Researcher: One side chain stands out on the face this binder is meant to cover: a methionine, the bulkiest hydrophobic residue in a target strand otherwise rich in alanine and small polar residues. What are the two proteins?

Modeller: The target is an IPT/TIG domain-containing protein from Acidobacteriota, and the binder is a 71-residue minibinder. Everything said here about structure and binding is computed; none of it has been measured at the bench.

Target sequence: MNRYHLKTMQRCLALAIGAALFASSCSDPVAPATPTPAAPTVSESFTGTLLPLGPPDTHPFSVSQIGGIEVTLTGVTPSAAVGLGIGTPSGANCLLLDNLAPIVAAPNAQMRGTATVTGNFCISVFDVGNLVESVNYTVTVLHS
Starting binder sequence: DEDYDEYYFFRRDPDGGIAVPIGVRVPRAGLTPEQRRRNREQYERYLERMREEHPEEFEEFEREVEAARAA

Structure prediction before any mutation:
């Protein structure tokens, strides 16, 4: 028994959780109005300002159904590329995926993921060391 | 897609869950060639790190990405 690794349990739990997510998307009646696996129905826009080498900017949002999340960097003024991430709230912070690389996103870059639980998520917009001046940005989030 | 660079990341949940891979699409037109090269190099380093540090999860991730691309 692996005390800290749940390798077999993790695979069984991940399959059960993934099966529940997958079953919620696939096992519902043929055309129910309940889980819509590919159709985010909520659109939110956030704006903010990034300072060179400043702290990340965080925008929380709530997901009421398991489903897709799509984040689009709709604009940056003056034009620049910035970092973009999805995470979960942890106190006052946005706990981002710890395995993301610092990919620079241009305007209209999109990040797509799937919420496997309902609840609160957050968007992080940040300087990857690319900014030479403050920029104003707009991010649009589609979610269920 | 020929107008976008695509990157896939897998997420590890601190509670032991595995989220569906995150896909990132970045328009090529919005980046300089040097920025695109740096993105590709950083993504290659990310993949090498994940293969070394999390080989079992990385194998599952590769299968999921391959299946998604084949669909």
């Amino acid at each position: 028994m692996n005390r800290y690794h749940l390798k077999t349990m993790q695979r069984c739990l991940a399959l059960a959780i993934g099966a529940a997510l997958f079953a919620s998307s696939c096992s519902d009646p043929v055309a129910p109005a309940t889980p819509t696996p590919a159709a985010p129905t909520v659109s939110e826009s956030f704006t903010g300002t990034l300072l060179p080498l400043g702290p990340p900017d965080t925008h929380p949002f709530s997901v009421s159904q398991i489903g897709g999340i799509e984040v689009t960097l709709t604009g940056v003024t003056p034009s620049a590329a910035v970092g973009l991430g999805i995470g979960t709230p942890s106190g006052a912070n946005c706990l981002l995926l710890d395995n993301l690389a610092p990919i620079v996103a241009a305007p209209n870059a999109q990040m797509r993921g799937t919420a496997t639980v309902t609840g609160n998520f957050c968007i992080s917009v940040f300087d990857v060391g690319n900014l030479v001046e403050s920029v104003n940005y707009t991010v649009t989030v589609l979610h269920s | 897609d020929e107008d976008y660079d695509e990157y896939y990341f897998f997420r590890r949940d601190p509670d032991g869950g595995i989220a569906v891979p995150i896909g990132v699409r970045v328009p090529r037109a919005g980046l300089t060639p040097e920025q695109r090269r740096r993105n590709r190099e950083q993504y290659e380093r990310y993949l090498e790190r994940m293969r070394e540090e999390h080989p079992e999860e990385f194998e599952e991730f590769e299968r999921e990405v391959e299946a998604a691309r084949a669909a």

Researcher: How does the starting binder sit around that methionine, Met111 of the target?

Modeller: In the predicted complex, binder Ile22 and Val24 rest against Met111, while the backbones of binder Gly23 and Arg25 hydrogen-bond with those of target Arg112 and Gln110. The binder's second strand therefore pairs with the target strand. Nearby, binder Leu31 covers target Ala106, and helix 1 places Asn39 against target Ile103 and Val104. This design is the first baseline.

Researcher: Take a triple mutant: Arg12Met in strand 1, Leu31Ala in the loop before helix 1, and Gln42Asn in helix 1. How does its affinity for the target compare with the baseline's?

Modeller: It is predicted to fall short, so the baseline stays. In the baseline, Leu31 packs against target Ala106, while Arg12 only grazes Asp98 and Asn99 and Gln42 only grazes Pro102. The mutant has no reliably predicted placement, so its new contacts can't be read. Losing leucine's bulk may contribute, but three mutations came together and none can be blamed alone.

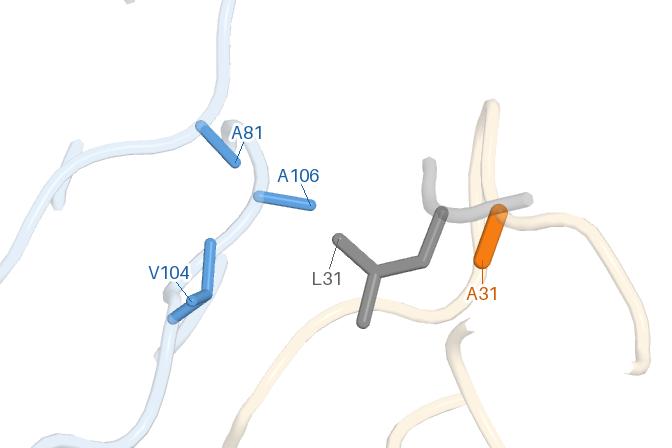
Close-up of Leu31Ala, with the old side chain in gray, the new one in orange and target residues Ala81, Val104 and Ala106 in blue; the variant is laid onto the earlier design's pose. Dashes in these pictures mark polar contacts in a single prediction; the description keeps to bonds found in a majority of the models.

Researcher: Does Gln42Leu, alone in helix 1, reduce binding to the target?

Modeller: No, it is predicted to increase it, and this mutant becomes the baseline. Gln42 makes only slight contact with target Pro102; Leu42 packs firmly against it. A likely reason is that leucine suits a nonpolar neighbour better than a polar amide does. Binder Val26 also moves its contact from target Ala109 to Ala105.

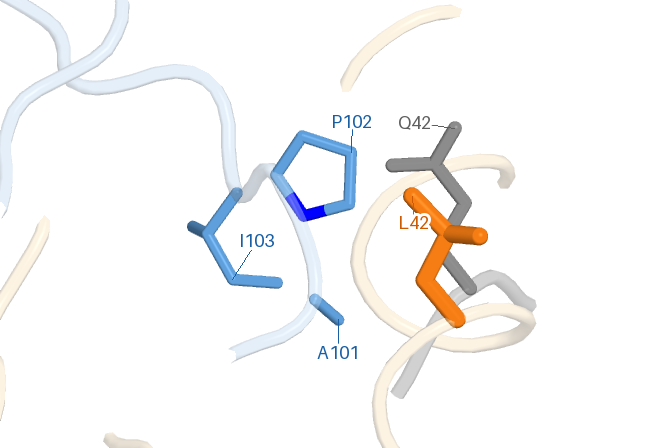
Close-up of Gln42Leu beside target residues Ala101, Pro102 and Ile103.

Researcher: If we introduce Leu31Glu, should we expect the binder to improve?

Modeller: No, a large decline is predicted, and the baseline is kept. Leu31 packs on target Ala106, with nonpolar surface around it. Glutamate probably suits that spot badly because it brings a negative charge. The model can't place this mutant with confidence, so what Glu31 would touch remains unknown.

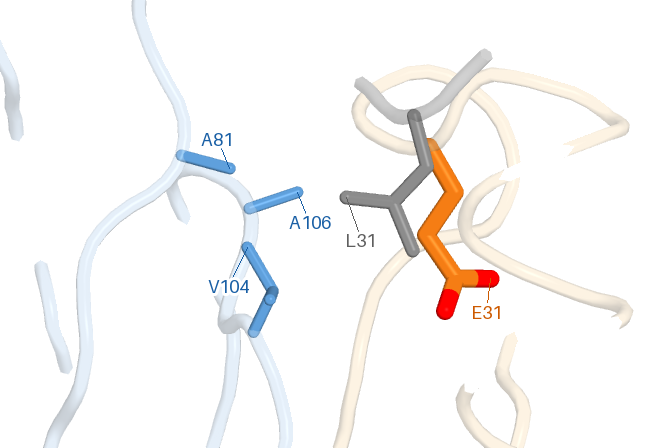
Close-up of Leu31Glu near target residues Ala81, Val104 and Ala106, with the variant laid onto the earlier design's pose.

Researcher: Does the Ile22Ser mutant, changed in the middle of strand 2, outperform the baseline?

Modeller: No, it is predicted to underperform by a wide margin, so the baseline doesn't change. In the current baseline Ile22 has only light contact with target Arg112 and Gly113, which doesn't fully explain so large a drop. Serine is smaller and more polar, so lost hydrophobic surface is a plausible factor. No dependable pose emerges for the mutant to test that.

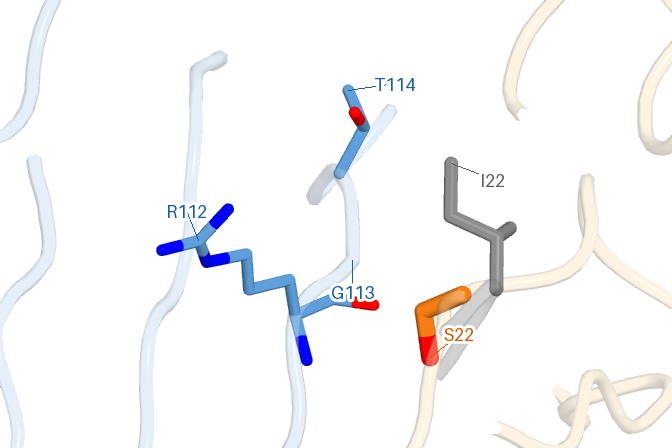
Close-up of Ile22Ser near target residues Arg112, Gly113 and Thr114, with the variant laid onto the earlier design's pose.

Researcher: Is Arg11Leu, in strand 1, a gain-of-affinity mutation?

Modeller: Yes, affinity is predicted to improve, and the mutant is the new baseline. Arg11 merely brushes target Leu97, whereas Leu11 packs against it, probably because a nonpolar side chain matches leucine better than a charged one. The pose also shifts. Binder Arg12 gains a backbone-to-backbone hydrogen bond with target Asp98, and Ala19 gains backbone hydrogen bonding with Thr116, while Tyr7 loses its packing on Ile103.

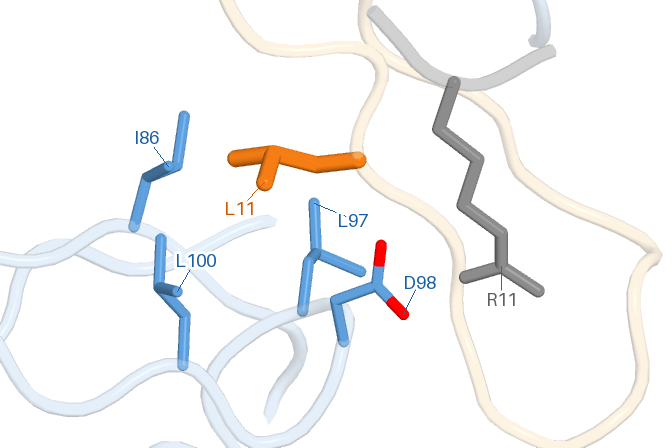
Close-up of Arg11Leu near target residues Ile86, Leu97, Asp98 and Leu100, with the old binder laid onto the new pose.

Researcher: Next is a triple mutant: Arg12Val in strand 1, with Pro21Tyr and Gly23His in strand 2. How does it compare with the baseline in affinity?

Modeller: It is predicted to fall far short, and the baseline stands. Arg12's backbone hydrogen bond with target Asp98 disappears, and Val12 finds no lasting contact. Tyr21 keeps its backbone pairing with target Thr114 and its packing on Thr116, and His23 keeps the backbone bond with Arg112. The pose shifts too, with Ile22 leaving Arg112 and Gly113 for Ile86. The lost contact at position 12 is a candidate cause, but this mutant can't separate the three mutations.

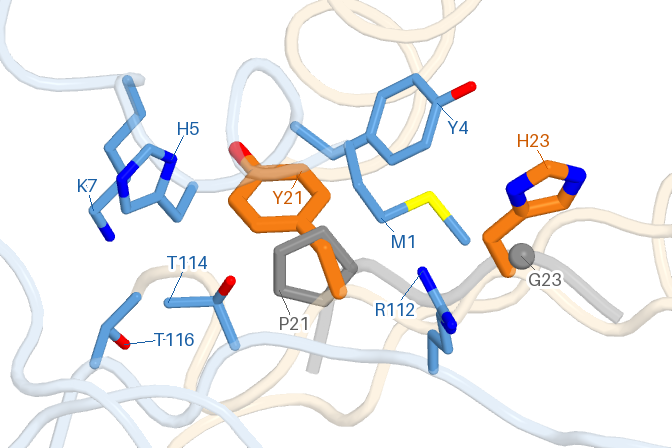
Close-up of Pro21Tyr and Gly23His near target residues Met1, Tyr4, His5, Lys7, Arg112, Thr114 and Thr116.

Researcher: Does Glu2Ser, in the binder's N-terminal loop, reduce binding?

Modeller: No, predicted binding holds about level, and the baseline is retained. Neither Glu2 nor Ser2 keeps a steady contact with the target. Swapping a charged side chain for a small polar one probably matters little where nothing is being touched.

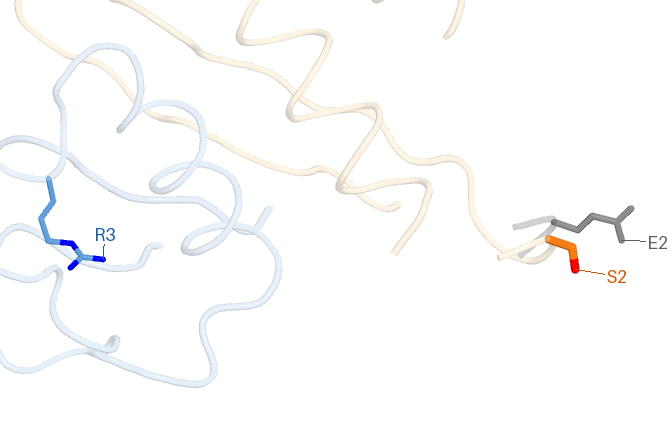
Close-up of Glu2Ser, with target residue Arg3 the nearest one drawn.

Researcher: If we introduce Asn39Val in helix 1, should we expect an improvement?

Modeller: No, the prediction is a steep decline, and the baseline remains. Asn39 packs on target Ile103 and Val104, and its side chain hydrogen-bonds to the backbone of Val104. Valine is nonpolar like those neighbours, but its side chain can't form a hydrogen bond, which is the likeliest reason for the loss. The mutant's own pose is too uncertain to interpret.

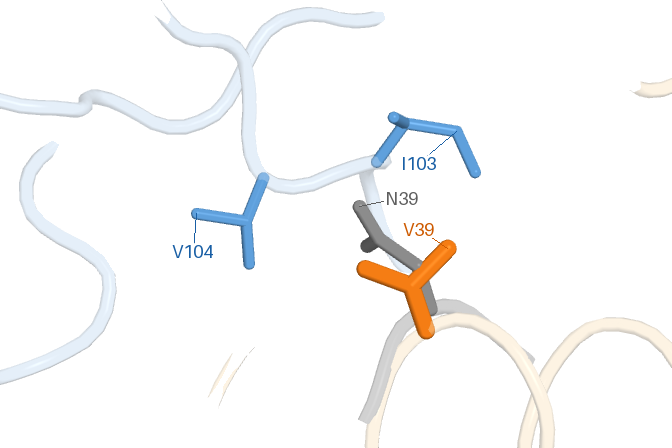
Close-up of Asn39Val near target residues Ile103 and Val104, with the variant laid onto the earlier design's pose.

Researcher: Does the Met50Asn mutant, altered further along helix 1, outperform the baseline?

Modeller: No, the two are predicted to perform alike, so the baseline is unchanged. Met50 has no steady contact with the target, and neither does Asn50. Trading a hydrophobic side chain for a polar one here appears to leave the interface alone.

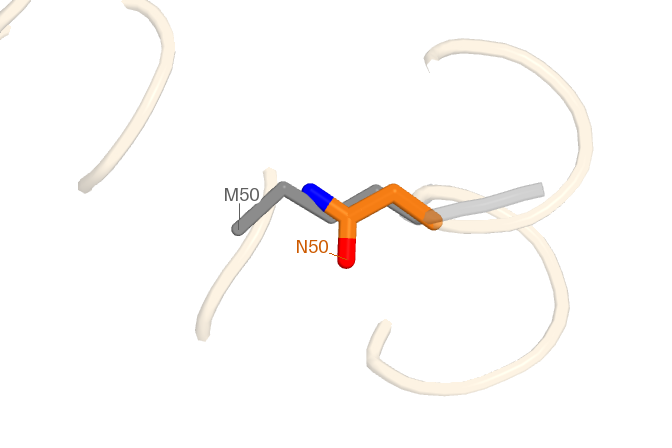
Close-up of Met50Asn, where no target residue lies close enough to be drawn.

Researcher: Is Glu64Asp, in helix 2, a gain-of-affinity mutation?

Modeller: No, predicted affinity is about the same, and the baseline carries on. Glu64 skims target Ile17, while Asp64 packs on Ala14. Both side chains are acidic, and aspartate is just shorter, so a similar result is unsurprising. The new contact brings no predicted benefit.

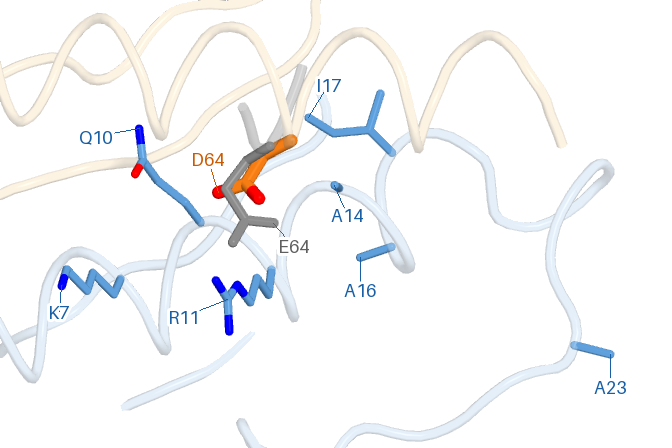
Close-up of Glu64Asp near target residues Lys7, Gln10, Arg11, Ala14, Ala16, Ile17 and Ala23.

Researcher: And Ala68Gly, near the end of helix 2: how does its affinity compare with the baseline's?

Modeller: It is predicted to match closely, so the baseline is kept. Position 68 makes no steady target contact with either residue. The pose shifts somewhat, but without a meaningful predicted effect on binding.

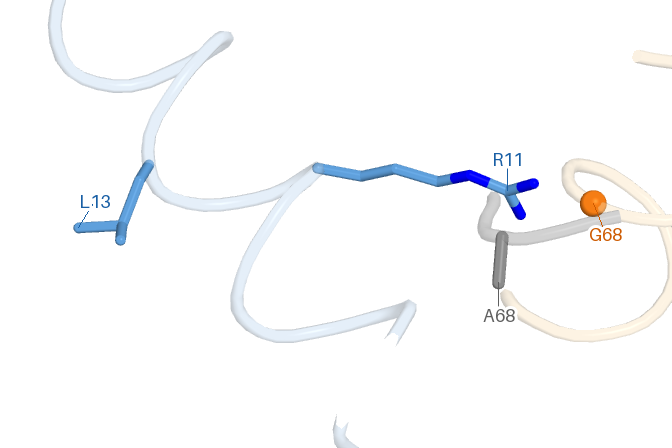
Close-up of Ala68Gly, with target residues Arg11 and Leu13 drawn.

Researcher: Does Leu11Val, at the strand 1 position that now carries leucine, reduce binding?

Modeller: Yes, it is predicted to reduce it, and the baseline keeps Leu11. Val11 still packs on target Leu97, so that contact alone doesn't explain the result. The pose shifts, though: Arg12 loses its backbone bond with target Asp98, Pro21 loses its own with Thr114, and Val20 leaves Leu97. Tyr7 regains Ile103. Valine's smaller size may fill the space less well.

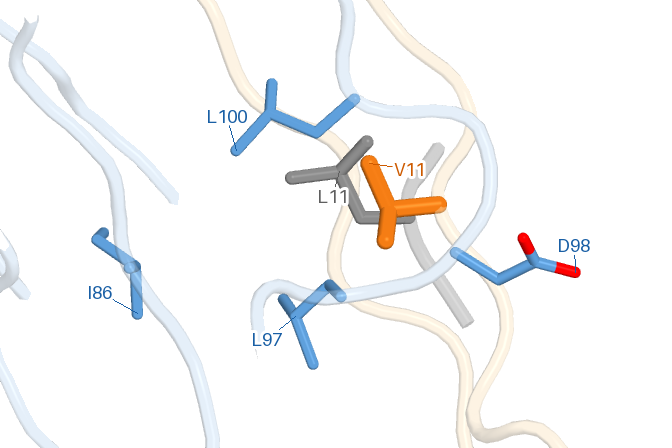
Close-up of Leu11Val near target residues Ile86, Leu97, Asp98 and Leu100.

Researcher: If we introduce Asp3Leu in the N-terminal loop, should we expect the binder to improve?

Modeller: No, no meaningful change is predicted, and the baseline stays put. Neither Asp3 nor Leu3 holds a steady contact with the target, although the pose shifts. A hydrophobic side chain seems to add little where it has no target surface to cover.

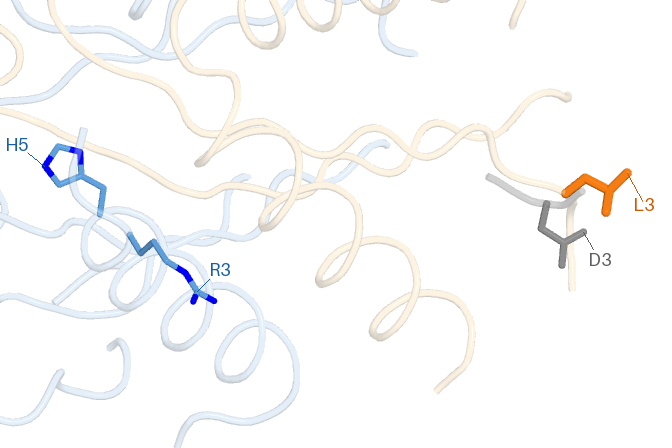
Close-up of Asp3Leu, with target residues Arg3 and His5 drawn.

Researcher: Does the Arg25Pro mutant, changed within the paired strand 2, outperform the baseline?

Modeller: No, it is predicted to do far worse, and the baseline holds. Arg25 matters here through its backbone, which hydrogen-bonds with that of target Gln110. Proline lacks a backbone N–H and has a restrained backbone, so it probably disturbs the strand pairing. The model gives no trustworthy pose to confirm this.

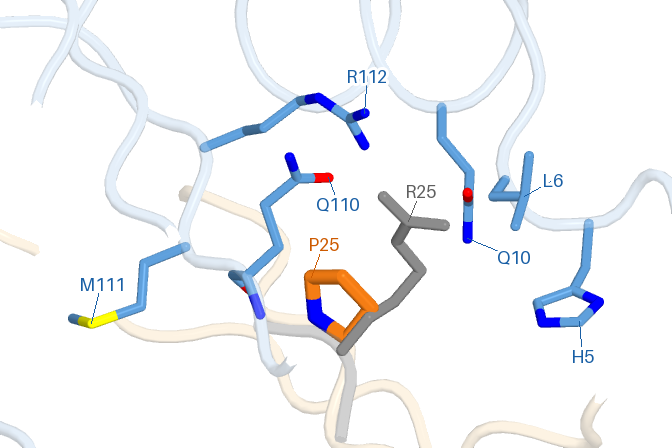
Close-up of Arg25Pro near target residues His5, Leu6, Gln10, Gln110, Met111 and Arg112, with the variant laid onto the earlier design's pose.

Researcher: Consider Ile18Val in the loop before strand 2, combined with Pro21Tyr and Gly23His. Is this triple mutant a gain in affinity?

Modeller: Yes, affinity is predicted to improve, and all three mutations enter the baseline. Ile18 packs on target Val117 and Phe121; Val18 instead makes a backbone hydrogen bond to Thr116. Tyr21 keeps the backbone pairing with Thr114 and now packs on Ile17 as well as Thr116, perhaps because its large aromatic ring offers more surface than proline. His23 keeps the backbone bond with Arg112. Arg12 trades its backbone bond with Asp98 for packing on the same residue. The pose shifts, and the gain can't be assigned to any one of the three.

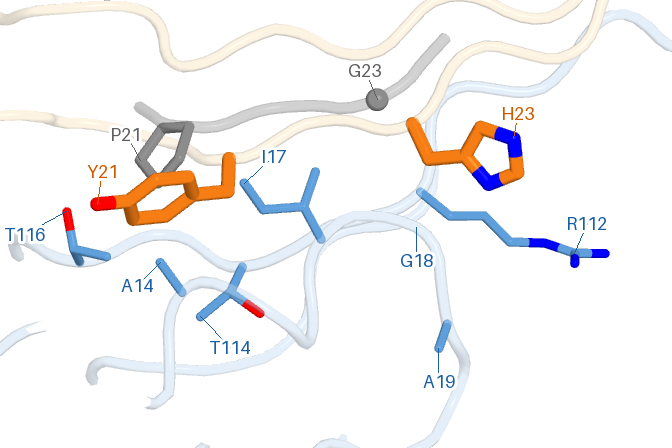
Close-up of Pro21Tyr and Gly23His near target residues Ala14, Ile17, Gly18, Ala19, Arg112, Thr114 and Thr116.

Researcher: With those in place, how does Arg12Val alone compare with the baseline?

Modeller: It is predicted to fall far short, so the baseline keeps Arg12. Arg12 packs on target Asp98 and makes a backbone hydrogen bond to it; Val12 only skirts Asn99. Valine has no positive charge to complement the aspartate, a likely part of the loss. The shifted pose also costs Val18 and Ala19 their backbone bonds with Thr116. This result makes Arg12Val a strong suspect in the earlier triple mutant that shared it, since Pro21Tyr and Gly23His also occur in a predicted improvement.

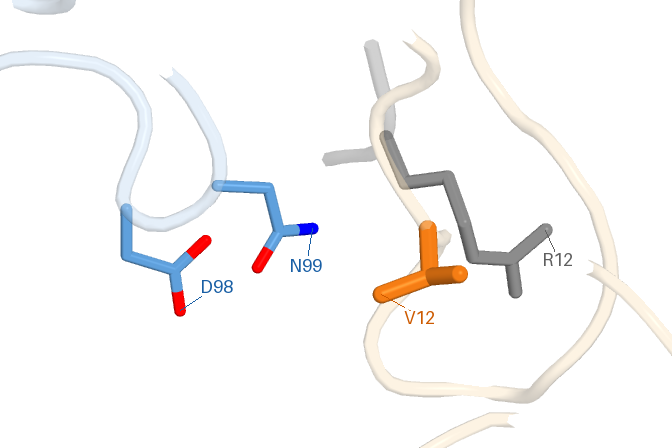
Close-up of Arg12Val near target residues Asp98 and Asn99.

Researcher: Which design stands as the overall best?

Modeller: The one carrying Arg11Leu, Ile18Val, Pro21Tyr, Gly23His and Gln42Leu. It is predicted to bind far better than the starting design, with a confidently modelled interface.

Final binder sequence: DEDYDEYYFFLRDPDGGVAVYIHVRVPRAGLTPEQRRRNRELYERYLERMREEHPEEFEEFEREVEAARAA

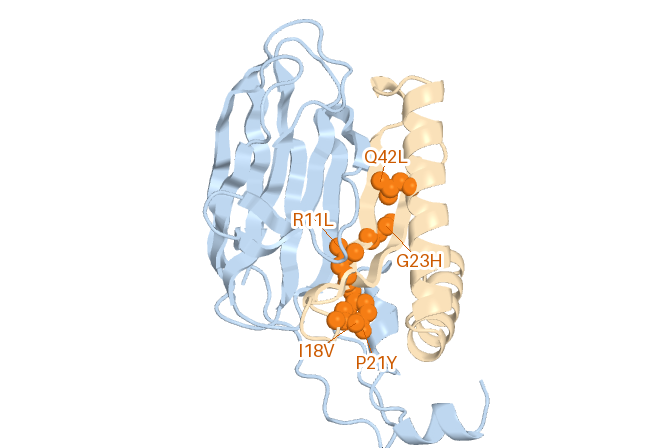
The whole final complex, with the target in pale blue, the binder in pale orange and the side chains that differ from the start as orange spheres.

Researcher: What does this target want from a binder?

Modeller: The predictions favor a strand that pairs with target residues 110 to 116, flanked by hydrophobic contacts and a few well-placed polar ones. In strand 2, position 25 needs a residue that allows backbone pairing, so proline is best avoided. Position 22 favors isoleucine over serine. Tyrosine at 21 and histidine at 23 are compatible with pairing, but their benefit is known only alongside valine at 18.

Researcher: And outside that strand?

Modeller: Position 11 favors leucine, facing target Leu97; both arginine and valine are predicted to be weaker. Position 12 favors arginine beside Asp98, and valine there is costly. Position 31 wants a hydrophobic side chain near Ala106: glutamate is strongly disfavored, while alanine is doubtful because it was tried only in a combination. In helix 1, position 39 wants asparagine, whose side chain reaches the backbone of Val104, and position 42 favors leucine over glutamine.

Researcher: Where is there freedom?

Modeller: The single mutations tried at positions 2, 3, 50, 64 and 68 barely alter predicted binding, so those sites look tolerant of them. The predictions favor keeping hydrophobic side chains against the target's nonpolar patches, keeping polar ones where they meet a partner, and leaving the paired backbone undisturbed.